# Side-chain swaps in a minibinder against a MarR-type protein

The helical site on this HTH marR-type domain-containing protein poses a mixed chemical problem. Tryptophan rings lie among acidic, basic and neutral polar side chains, so a binder has to cover nonpolar surface without stranding groups that need water or a hydrogen-bond partner.

Target sequence: MSRSDTDLWFSFVRAHRSILKEIERRLAAEKLPPYAWYDVLWGLESGPEGTRRMHELADRLVIERYNLTRLIDRLEAQGLVQRSRSSEDGRAAFASITDEGRALRKQMWQIYQSAVQELFLSAFSDQEQTQFAHGLDQAARQARQPSNT

Starting minibinder, 93 residues: SKELEKVKKLYKRILKYFKNFLAMIKKENGIKELSPEIQKYVDKSLKEIEKAVKAGKLTEDQLWKQFYAVATKVGKAYNSPPVVADFLYDINQ

All structures and effects on binding here are computed by a model, not measured. Each variant is made from the parent, the best design so far, and compared with it.

## Y68W/L88Y/Q93K

Binder Y68, on helix 3, rests against target T130 and A133 and hydrogen-bonds to the backbone of Q129. L88, on helix 4, grazes target D137, and the terminal Q93 hydrogen-bonds to target R144. The variant ranks lower and is dropped. It cannot be placed reliably on the target, so its contacts are unknown. The larger rings may crowd the site, but no swap can be singled out.

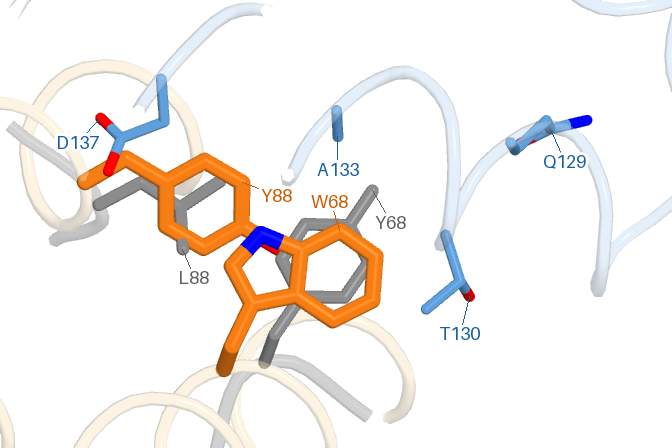
Y68W and L88Y near target Q129, T130, A133 and D137, with old side chains gray, new ones orange and target residues blue. Each close-up shows one of several predicted models, with close polar atoms joined by dashes; a bond that most other predictions lack is treated as absent in the text.

## Y68N/D86S/L88F

Alongside Y68 and L88, this variant changes D86 on helix 4, which hydrogen-bonds to target W42 and S46 and forms a salt bridge with R60. The modelled interface deteriorates, and the parent stays. Again the placement is uncertain. Serine lacks the charge and reach of aspartate, and asparagine lacks a ring, so either loss could contribute.

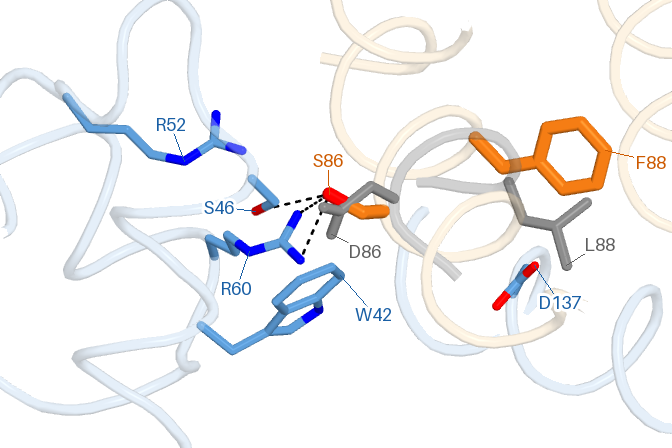
D86S and L88F with target W42, S46, R52, R60 and D137.

## P81Q

Binder P81, at the start of helix 4, lies against target W109. With glutamine there, the design ranks higher and becomes the parent. Q81 touches the same tryptophan, so the contacts do not explain the gain. A longer, flexible side chain may simply fit the indole better.

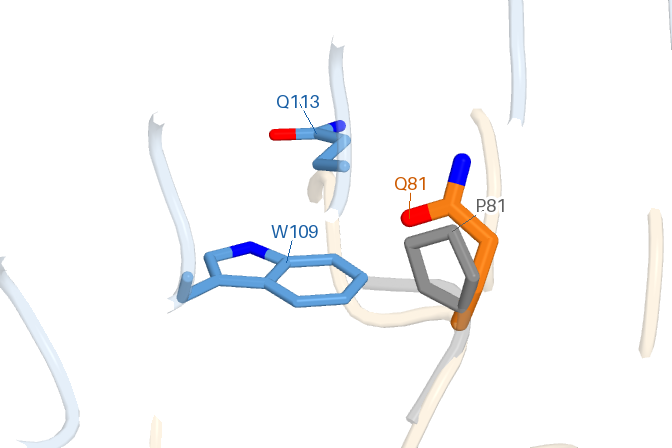
P81Q beside target W109 and Q113.

## W64R/Y68G/D86N

On helix 3, W64 covers target A133 and H134, while Y68 meets target Q129, T130 and A133. Binder D86 holds its polar network. The modelled interface deteriorates sharply, and the swaps are discarded. No dependable bound arrangement emerges. Removing two aromatic rings and a salt-bridging charge plausibly undermines both contact helices at once.

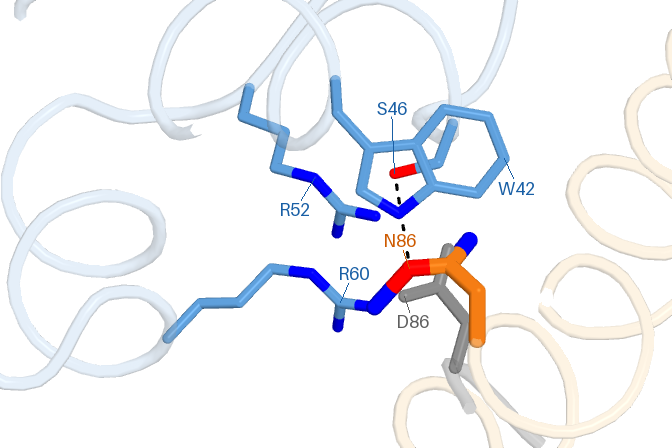
D86N among target W42, S46, R52 and R60.

## W64Y

Here only W64, the ring over target A133 and H134, changes. The variant ranks lower, so tryptophan stays. Y64 keeps H134 but loses A133, while binder Y68 trades target T130 for contact with H134 and a hydrogen bond to D137. In this setting, the new bond apparently fails to repay the lost packing.

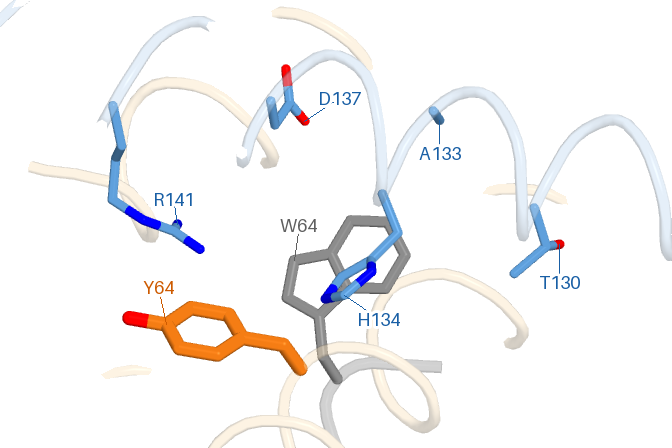
W64Y with target T130, A133, H134, D137 and R141.

## Y68S/K76R/P82T

Binder Y68 lies along target Q129, T130 and A133, and K76, further down helix 3, pairs with target D126. P82, on helix 4, touches target W42 and W109. This combination ranks far lower and is set aside. Its position on the target is unreliable. Small hydroxyl side chains are probably poor substitutes for the tyrosine and proline rings, though the individual effects are unresolved.

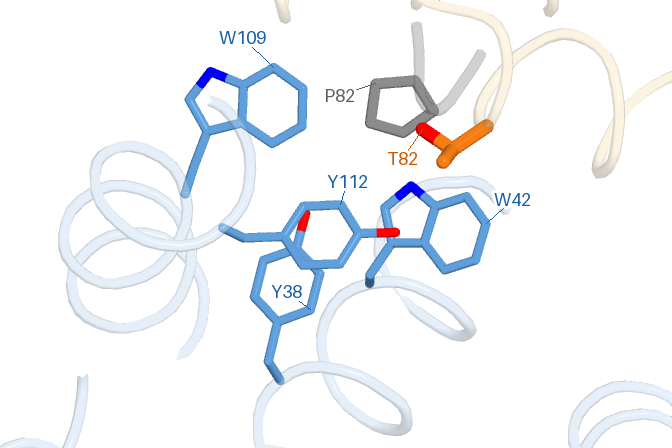
P82T near target Y38, W42, W109 and Y112.

## E28Q/W64Y/K65L

E28, on binder helix 1, touches target W42 and sits close to the similarly charged E45. W64 covers target A133 and H134, and its neighbour K65 meets target T130 and H134. The modelled interface improves, and all three swaps enter the parent.

Q28 keeps W42 and hydrogen-bonds to target E45 and R105. Y64 bonds to target R141, L65 lies against target Q131 and H134, and Y68 gains a bond to target D137. Relief of charge repulsion is a plausible contributor. Since W64Y alone ranks lower, its companions either offset its cost or change how it fits.

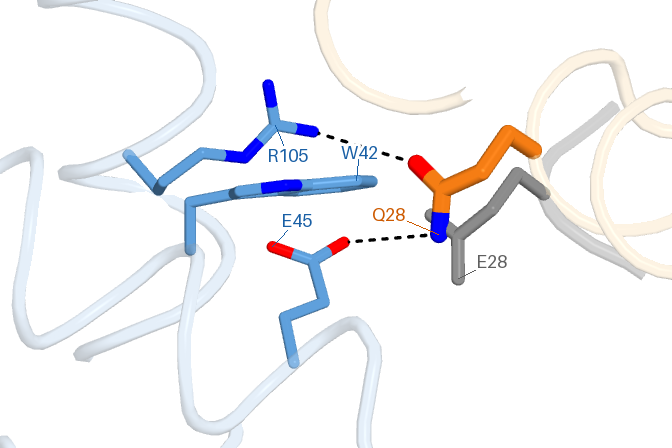
E28Q with target W42, E45 and R105.

## Y68F

Binder Y68 now contacts target A133, H134 and D137, hydrogen-bonding to the last. Without its hydroxyl, the design ranks far lower, and tyrosine is retained. F68 keeps only H134, and binder Q28 also loses its bond to target E45. The hydroxyl likely both satisfies D137 and holds the ring in place.

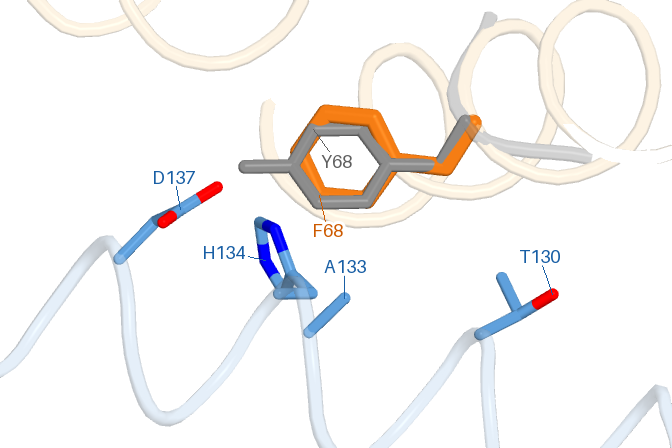
Y68F against target T130, A133, H134 and D137.

## D61N

D61, on binder helix 3, only brushes target H134 and Q138. The ranking is essentially unchanged, and the parent keeps aspartate. N61 settles against H134 without evident benefit, suggesting that the charge at this edge matters little.

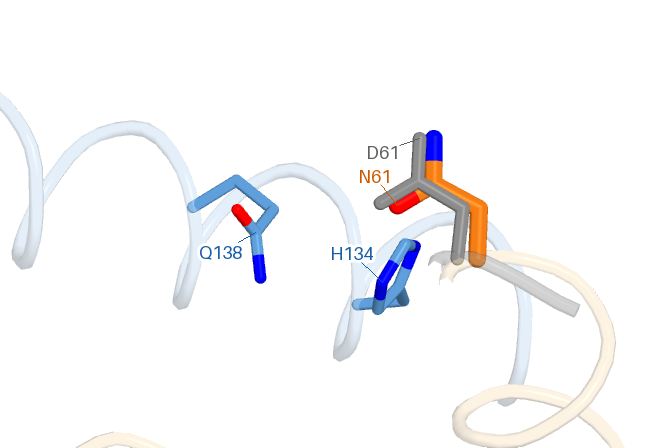
D61N beside target H134 and Q138.

## Q28M

Binder Q28 touches target W42 and hydrogen-bonds to E45 and R105. Methionine leaves the modelled interface about level and is not adopted. M28 lies against W42 and E45, and binder L65 picks up target T130. Packing seems able to replace the hydrogen bonds, consistent with a position that accepts different uncharged side chains.

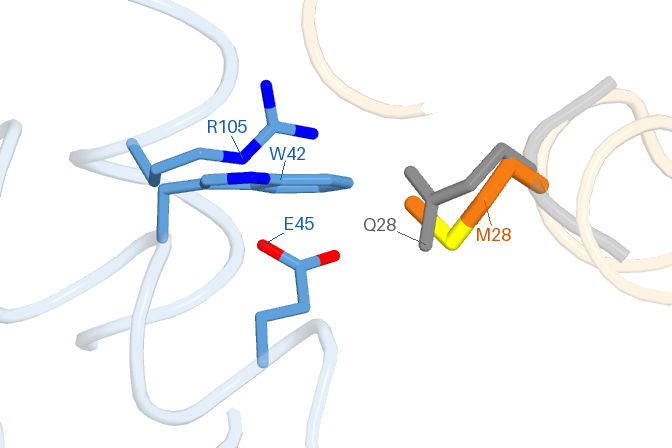
Q28M with target W42, E45 and R105.

## L65A/A69E/K76E

All three positions lie on binder helix 3. L65 contacts target Q131 and H134, A69 skims target T130, and K76 forms the salt bridge to target D126. A large deterioration of the modelled interface follows, and the parent stands. No trustworthy complex is available to inspect. E76 may repel D126, while alanine gives up packing and E69 adds further negative charge.

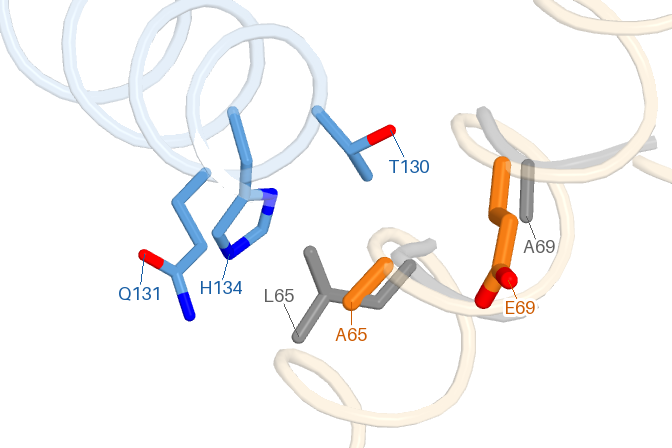
L65A and A69E near target T130, Q131 and H134.

## N79H/N92R

N79, in the binder loop before helix 4, lightly touches target W109 and Q113. N92, at that helix's far end, hydrogen-bonds to target R141 and, through its backbone, to R144. The pair ranks far below the parent and is dropped. H79 rests on Q113, while R92 bonds to target H134 but loses both earlier bonds and approaches the positive R141. That repulsion is a likely cause, although H79 may share the blame.

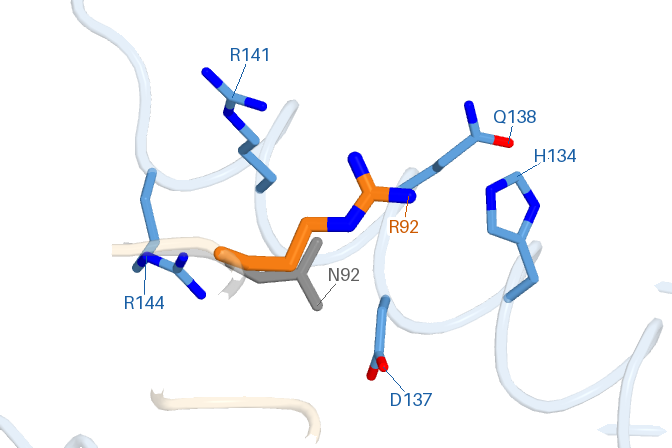
N92R among target H134, D137, Q138, R141 and R144.

## L88F

Binder L88 makes only glancing contact with target A133 and D137. Phenylalanine improves the modelled interface and is carried forward. F88 reaches A133 properly, and binder L65 gains target T130. The ring probably fills space left over the small alanine, a benefit not apparent in Y68N/D86S/L88F.

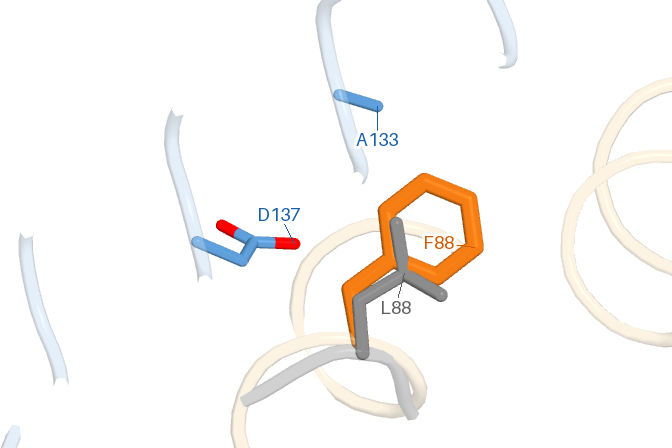
L88F beside target A133 and D137.

## T72F/F88L

T72, on binder helix 3, scarcely reaches target T130, while F88, which rests on target A133, reverts to leucine. The variant ranks higher and becomes the parent.

F72 spreads across target Q129, T130 and A133, and L88 withdraws to a faint contact with target D137. Binder N92 gains contact with D137 and a bond to target R141, while binder M24 leaves target S46. Because the reversion alone would undo a gain, the credit most likely belongs to F72, which covers the same patch more broadly.

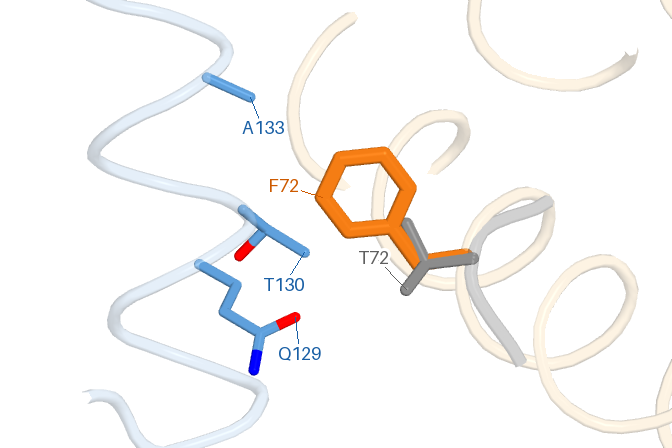
T72F over target Q129, T130 and A133.

## F72N

The binder ring spanning target Q129, T130 and A133 becomes a small amide. The modelled interface deteriorates greatly, so phenylalanine stays. N72 hydrogen-bonds to T130, and binder M24 regains target S46, but the broad packing is gone. With threonine and asparagine both behind phenylalanine, this position appears to reward nonpolar coverage.

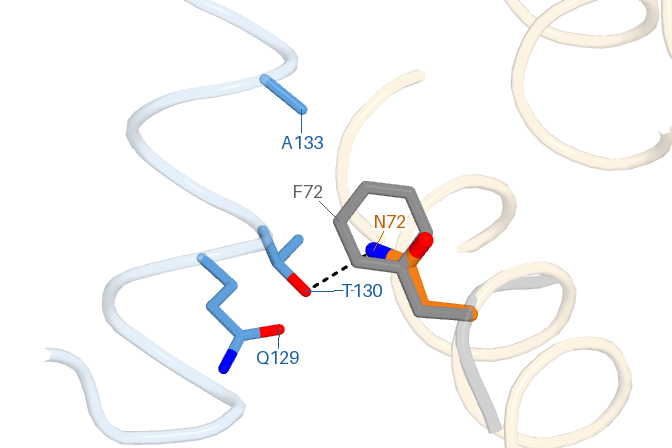
F72N with target Q129, T130 and A133.

## The resulting design

The best design carries E28Q/W64Y/K65L/T72F/P81Q. It ranks far higher than the start, and its interface is predicted with confidence.

Final sequence: SKELEKVKKLYKRILKYFKNFLAMIKKQNGIKELSPEIQKYVDKSLKEIEKAVKAGKLTEDQLYLQFYAVAFKVGKAYNSQPVVADFLYDINQ

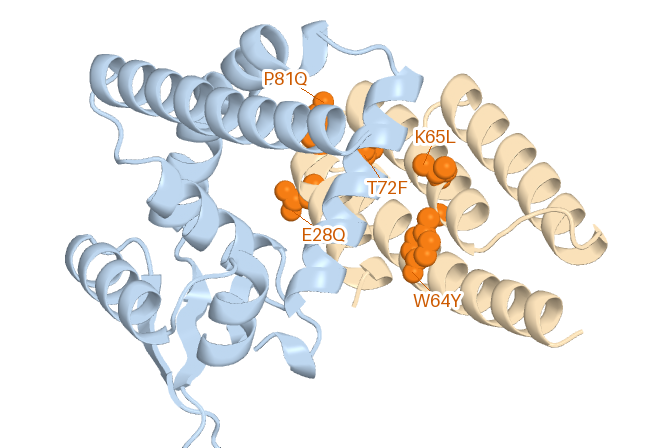
The whole final complex, with the target pale blue, the binder pale orange and side chains that differ from the start as orange spheres.

## What this target wants from a binder

On binder helix 3, the predictions favor aromatic coverage of the target helix running from Q129 to D137. Single swaps give the clearest evidence: position 68 wants tyrosine, with its hydroxyl on target D137, and position 72 wants a large nonpolar ring. F88 also helps when position 72 is threonine, but the two phenylalanines are untested together. Y64 and L65 are supported only jointly with an uncharged residue at 28, where glutamine and methionine fare alike.

On helix 4, the favored design sets Q81, P82 and V83 against the target tryptophans W42 and W109. It also matches charges, with binder D86 and D90 at target R60 and helix 3's K76 at target D126, and keeps a neutral N92 beside target R141. Apart from Q81, these preferences rest on modelled contacts or combined swaps and are less certain.

The predictions argue against removing the hydroxyl at 68 or putting a small polar residue at 72. More tentatively, they disfavor neutralizing D86, replacing P82, or placing a like charge next to target E45, D126 or R141.